# Substitutions in a minibinder against BCG9842_A0044

We start with a 74-residue minibinder that lays a strand and a helix against its target, BCG9842_A0044, a putative regulatory protein from Bacillaceae. Every structure and binding outcome here is computed, not measured.

Here is the target: MNNNIHFVDIGFSNYVDAGKILTVNRPDSSPIKRSLQHAKEAGRFLDLTQGKKTRSIITQSSNTGLIFTASAVQTSTIMNRIRETEVKQSKRMAGKLIEKSVEVGNQ

And here is the starting binder: SDDFEITTLRLTAKGLKDRRKFVEKVAEKMPSLSLENILQILEGALEALEESDADIVTLTMSNDNPTMTVSPAN

In silico complex, binder last:
Amino acid sequence: MNNNIHFVDIGFSNYVDAGKILTVNRPDSSPIKRSLQHAKEAGRFLDLTQGKKTRSIITQSSNTGLIFTASAVQTSTIMNRIRETEVKQSKRMAGKLIEKSVEVGNQ
Amino acid sequence: SDDFEITTLRLTAKGLKDRRKFVEKVAEKMPSLSLENILQILEGALEALEESDADIVTLTMSNDNPTMTVSPAN
Repeated sequence: MNNNIHFVDIGFSNYVDAGKILTVNRPDSSPIKRSLQHAKEAGRFLDLTQGKKTRSIITQSSNTGLIFTASAVQTSTIMNRIRETEVKQSKRMAGKLIEKSVEVGNQ
Repeated sequence: SDDFEITTLRLTAKGLKDRRKFVEKVAEKMPSLSLENILQILEGALEALEESDADIVTLTMSNDNPTMTVSPAN
């Protein structure tokens, strides 16, 4: 599987790989609260809030199951940052393709 | 029991400028990463340092998921 790593800032200069993010959730839903408690007990929870109010819960894929990360950044802000880092990655890939197309077109 | 592994690597901004040494160190500590992934991490770390007033990059691998933190020198 193609695993391009592109980081997204989720608060306090902590970055996670956007390619691994499955969902960005508000912390107040009952299903996410139960999943979070289980993740904490299993050692699959990362708290990056620095003690500030949790405003989002990020779920991430991994080779051994889901990982849950708490962030003090609002869900909409994280979604915007994900889009921004994906745009940057797309521009990098487009730049490489343009270089190859110019070479072919000149011959 | 607990098979959840966390591997942490702390790097200075100066250390990131030596691409070969960065690749060797990350590959040794985080063997699940391909060379392409390591170079993508380097690019992301350099961008994060440029966007902030930071001097230190802390790279953490939790199972196959990289997490990065940038911070001032301490």

The binder's third strand pairs with the target's backbone, Met68 with target Tyr15 and Val70 with target Ser13. Alongside, its third helix rests Ile41 on target Ile5 and Phe7 and extends glutamates toward target Lys88 and Arg92. The binder loop leading into that strand meets the target loop from Ser61 to Thr64.

We compare each round with the parent sequence, meaning the best design so far.

## Round 1: Phe4Tyr + Asn63Tyr + Asn65Asp

Bearing these substitutions, the binder is predicted to bind far less strongly. Binder position 4 loses its contact with target Ile67, and Tyr63 lies against the target loop without the old hydrogen bond to Thr64. Binder Asp65 gives up hydrogen bonds to target Lys20 and Ser61, and the pose shifts. We cannot single out a culprit, and the parent sequence stays.

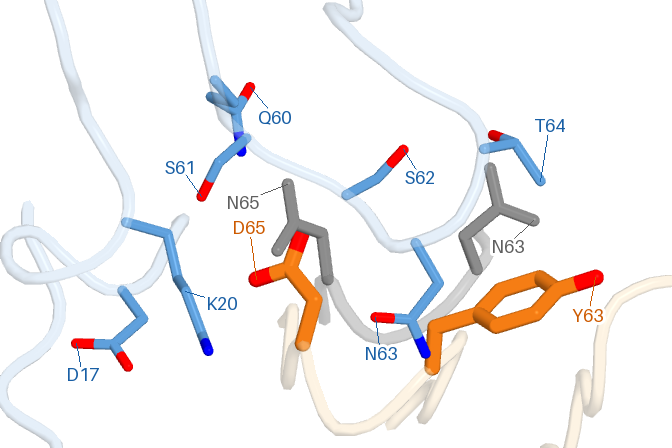
Asn65Asp and Asn63Tyr near target Lys20, Ser61 and Thr64, with old side chains gray, new ones orange and target residues blue. Throughout, dashed lines are the polar contacts of just the one model drawn; the text follows the consensus of the predictions, so the two can differ.

## Round 2: Val70Asn

The Val70Asn variant should, by prediction, bind far less tightly than the parent sequence. Valine pairs with and packs against target Ser13, whereas asparagine leaves the binder with no reliable placement. Asparagine is more polar and less suited to strands, so it may undermine the pairing.

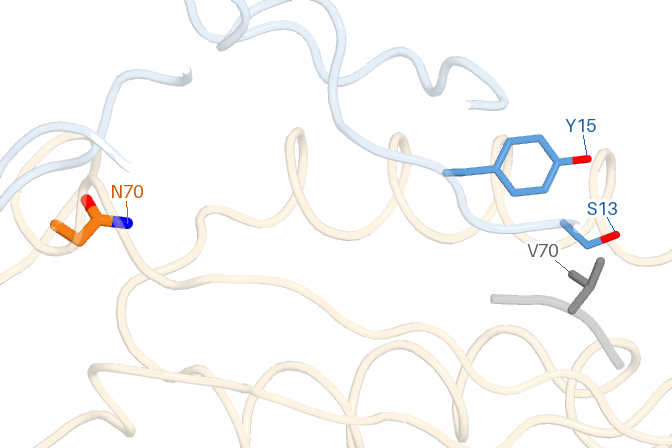
Val70Asn, laid onto the parent's pose, beside target Ser13 and Tyr15.

## Round 3: Met68Tyr

Predicted affinity after Met68Tyr stands far below that of the parent sequence. Methionine fits against target Phe7 and Tyr15, but the variant finds no convincing pose. A rigid ring probably cannot settle where the flexible chain does.

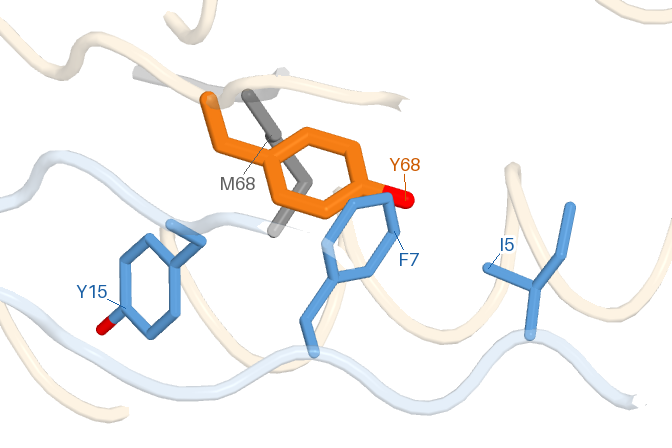
Met68Tyr, overlaid on the parent's pose, with target Ile5, Phe7 and Tyr15.

## Round 4: Ile41Lys + Gly44Asp + Glu47Met

With these helix substitutions, the binder is expected to bind far less strongly. In the parent, Ile41 covers target Ile5 and Phe7, Gly44 grazes that same Phe7, and Glu47 forms a salt bridge with target Arg92. The variant cannot be placed with confidence. Charges on a hydrophobic patch could be responsible, as could the missing salt bridge.

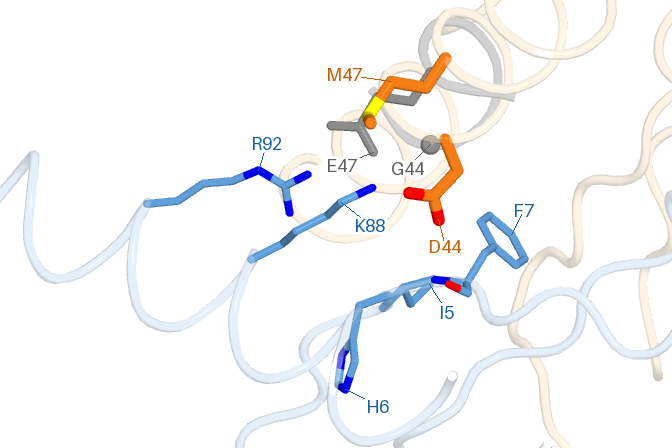
Glu47Met and Gly44Asp, laid onto the parent's pose, near target Ile5, Phe7 and Arg92.

## Round 5: Asn63Gly

The Asn63Gly variant is predicted to bind more tightly than the parent sequence. This binder loop position loses its hydrogen bond to target Thr64, but look at the neighbours. As the pose shifts, binder Asp64 gains a backbone hydrogen bond to target Asn63, and binder Asn65 bonds to target Gln60. Glycine's backbone freedom may let the loop seat better. We carry Gly63 forward.

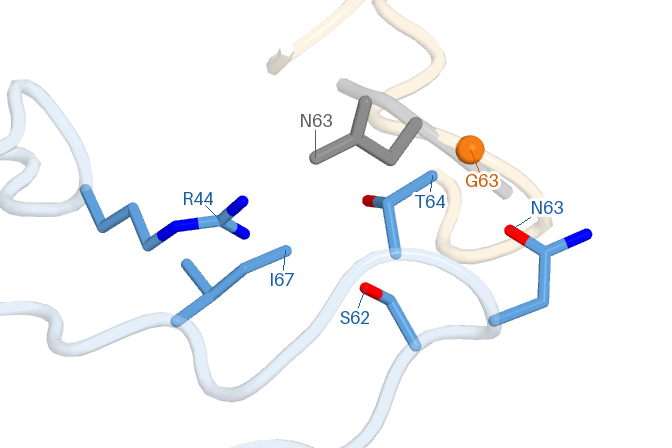
Asn63Gly opposite target Ser62, Asn63 and Thr64.

## Round 6: Met68Arg

Computed affinity after Met68Arg falls far below that of the parent sequence. Methionine's packing against target Phe7 and Tyr15 gives way to an uncertain pose. Both tyrosine and arginine fare badly here, which suggests that the site needs a flexible, nonpolar side chain of moderate size.

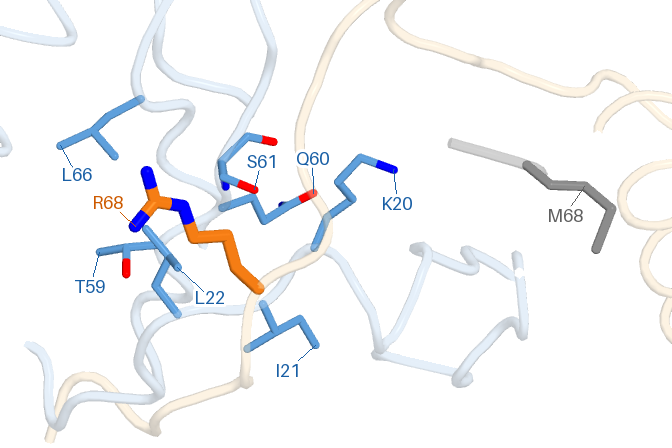
Met68Arg, overlaid on the parent's pose, with target residues including Lys20, Leu22 and Gln60.

## Round 7: Ser52Lys

Bearing Ser52Lys, the binder is predicted to bind more strongly. Serine at this helix position makes no lasting contact. Lysine, longer and positively charged, forms a salt bridge with target Asp9 and leans on target Ser13. Binder Glu51 gains a hydrogen bond to target Tyr15 but also nears the negative charge of target Asp9, a repulsion the lysine may offset. Lys52 joins the parent sequence.

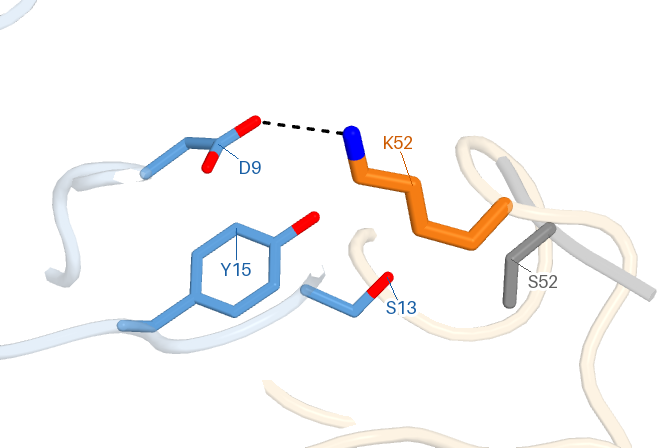
Ser52Lys with target Asp9, Ser13 and Tyr15.

## Round 8: Phe4Gly + Pro66Val + Thr69Gln

This variant is expected to bind more tightly than the parent sequence. Binder position 4 trades packing against target Arg44 for a backbone hydrogen bond to it. On the binder strand, Val66 keeps proline's contact with target Phe7 but not Ile5 or Asp17, and position 69 now packs against target Asn14 instead of hydrogen bonding.

Elsewhere, binder Ser32 and Ser62 bond to target Asn63 and Arg44 respectively, and binder Thr60 meets target Leu46, while some contact with target Lys20 is lost. Valine may suit a strand better than proline, but the credit belongs to the set, and we keep all three.

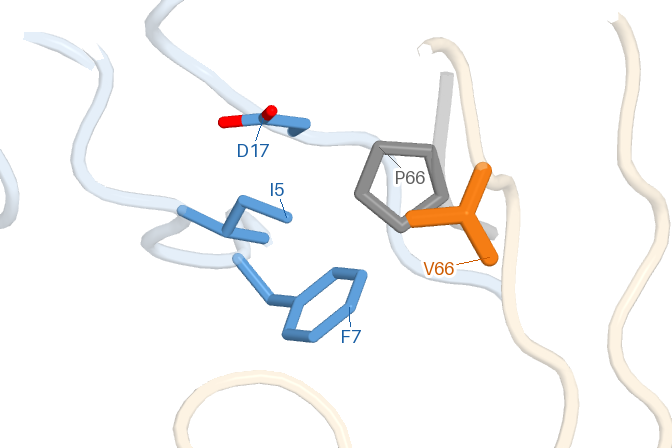
Pro66Val beside target Ile5, Phe7 and Asp17.

## Round 9: Glu43Tyr + Ala48Tyr + Val66His

Modelled affinity after these substitutions stands far below the parent's. Binder position 43 loses a faint contact with target Arg92. Yet Tyr48 adds target Phe7 to alanine's contact with Tyr15, and binder His66 adds backbone pairing with target Asp17. Meanwhile, binder Glu51 loses its bond to target Tyr15, and binder Lys52 leaves target Ser13. Crowding under the helix is plausible, though the contacts hardly explain so large a drop.

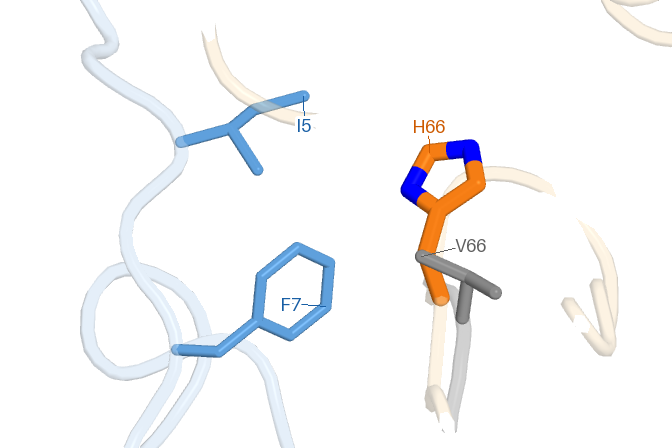
Val66His near target Ile5 and Phe7.

## Round 10: Asn37Val + Glu47Val + Asn65Gln

Carrying these substitutions, the binder is predicted to bind far less strongly. Nonpolar valines cannot keep Asn37's hydrogen bond to the backbone of target Asn3 or Glu47's salt bridge with target Arg92. Binder Gln65 reaches target Lys20 but loses the bond to target Gln60, and binder Ser32, Thr60 and Ser62 lose contacts too. Together, these losses seem to outweigh a new salt bridge from binder Asp64 to target Lys20.

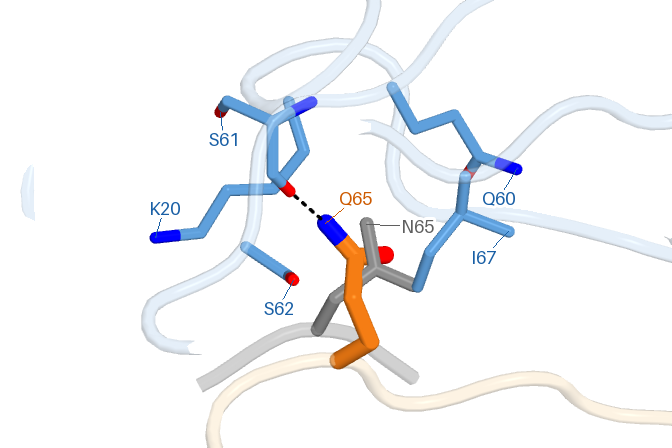
Asn65Gln among target Lys20, Gln60, Ser61, Ser62 and Ile67.

## Round 11: Ser32Asp

The Ser32Asp variant should, as modelled, bind about as well as the parent sequence. Either side chain hydrogen bonds from this binder loop to target Asn63, so the charge apparently adds little. We keep serine.

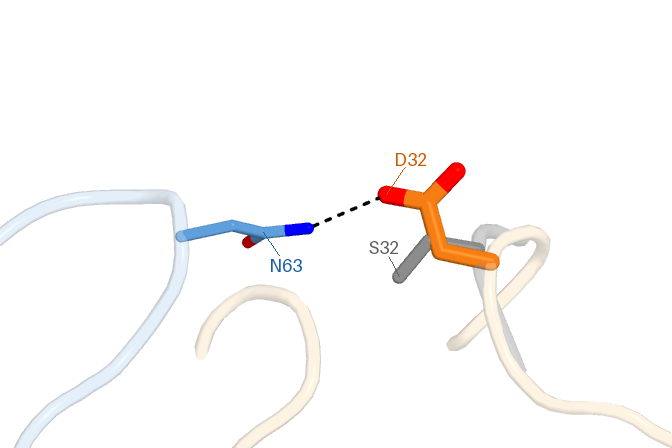
Ser32Asp beside target Asn63.

## Round 12: Gly4Asp + Ser62Ile + Gln69Thr

Predicted affinity after these substitutions stands roughly level with the parent's. Binder Asp4 loses the backbone bond to target Arg44, and position 62 exchanges hydrogen bonds to target Arg44 and Thr64 for hydrophobic contact with target Ile67. Binder Thr69 restores the bond to target Asn14. Gains and losses may cancel, and the parent sequence stays.

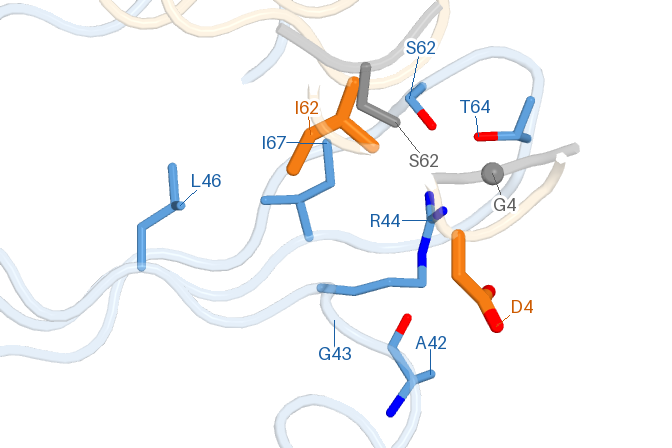
Ser62Ile and Gly4Asp near target Arg44, Thr64 and Ile67.

## Round 13: Leu33Ala

Bearing Leu33Ala, the binder has essentially unchanged predicted binding strength. This loop leucine only brushes target Ile5, and alanine makes no stable contact. Binder Val66 picks up target Ile5 while binder Thr60 leaves target Leu46. The leucine appears peripheral, and it remains in the parent.

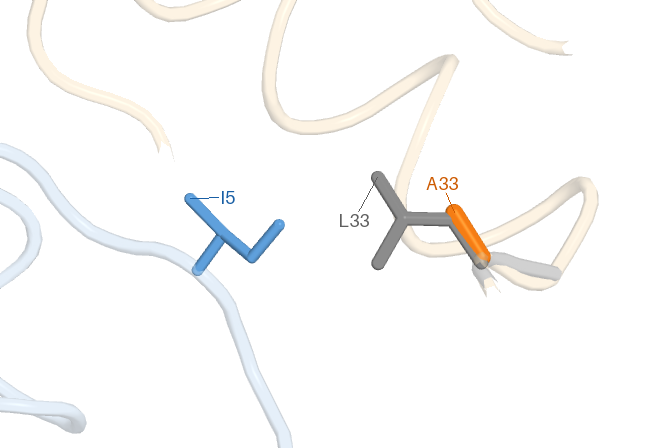
Leu33Ala near target Ile5.

## Round 14: Gly4Leu + Gly63Glu + Thr67Tyr

This variant is expected to bind about as well as the parent sequence. Where glycine barely reaches the target, binder Glu63 forms a salt bridge with target Arg44 and hydrogen bonds to target Ser62 and Thr64. Binder Tyr67 extends threonine's packing from target Val16 to Leu46. However, binder positions 4 and 62 lose their bonds to target Arg44, and binder Ser32 and Thr60 lose contacts. New interactions seem merely to replace old ones, so nothing carries forward.

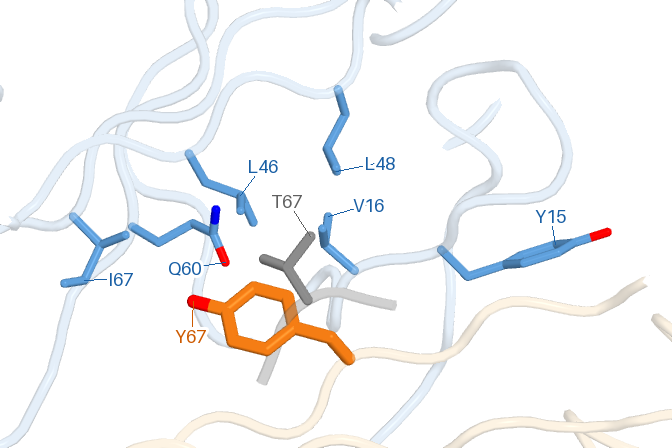
Thr67Tyr with target Val16, Leu46 and Leu48.

## Round 15: Asn37Gly

Computed affinity after Asn37Gly stands about level with the parent's. Glycine gives up the bond to the backbone of target Asn3 and most contact with target Ile5. Binder Ser34 and Gln40 now bond to that Asn3, perhaps compensating, although Gln40 loses its bond to target Asn4. We retain Asn37.

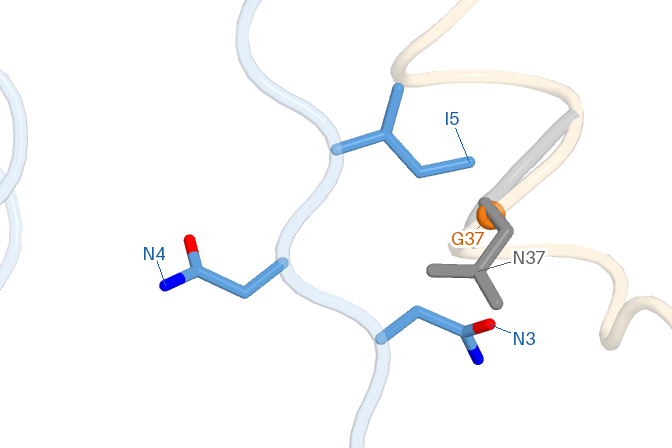
Asn37Gly beside target Asn3, Asn4 and Ile5.

## Round 16: Gln40Leu + Gly44Ala + Asp64Asn

With these substitutions, the binder is predicted to bind with much the same strength. Binder Leu40 still touches target Asn4 but lacks glutamine's hydrogen bonds, while the added methyl of binder Ala44 meets target Phe7. Binder Asn64 keeps the bonds to target Asn63 but sheds packing against target Lys20 and Ser62. These and other shifts appear to balance, and the parent sequence stays.

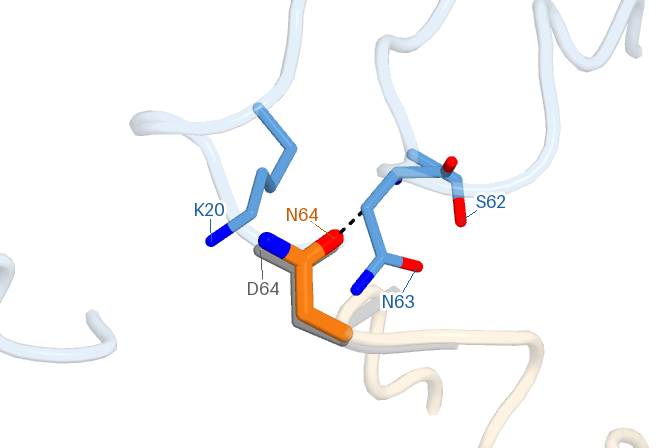
Asp64Asn with target Lys20, Ser62 and Asn63.

## Phe4Gly + Ser52Lys + Asn63Gly + Pro66Val + Thr69Gln

The best design overall comes from round 8. It has a confidently modelled interface and is predicted to bind far more strongly than the start.

Its sequence is: SDDGEITTLRLTAKGLKDRRKFVEKVAEKMPSLSLENILQILEGALEALEEKDADIVTLTMSGDNVTMQVSPAN

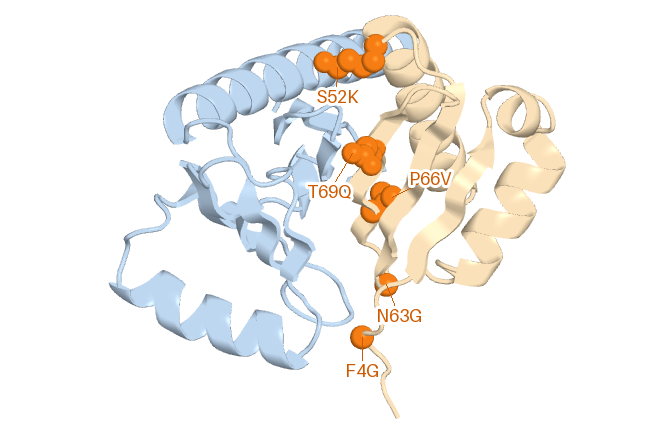
The final complex, with the target pale blue, the binder pale orange and side chains that differ from the start as orange spheres.

So what does this target want? The predictions favor a binder strand paired along target Ser13 to Tyr15, with flexible, nonpolar methionine at 68 and strand-friendly valine at 70. Binder Ile41, Ala48 and Val66 complete the hydrophobic cover over target Ile5, Phe7 and Tyr15.

Around that core, they favor a long, positive side chain at binder position 52 facing target Asp9, and glycine over asparagine at binder position 63. The best design also keeps Glu47 opposite target Arg92 and Asn65 against target Gln60 and Ser61, though neither is tested alone. Binder positions 32, 33 and 37 tolerate the single substitutions tried.

The clearest things to avoid are tyrosine or arginine at binder position 68 and asparagine at 70. More tentatively, the predictions disfavor charges or large rings where the binder helix meets the target's hydrophobic patch.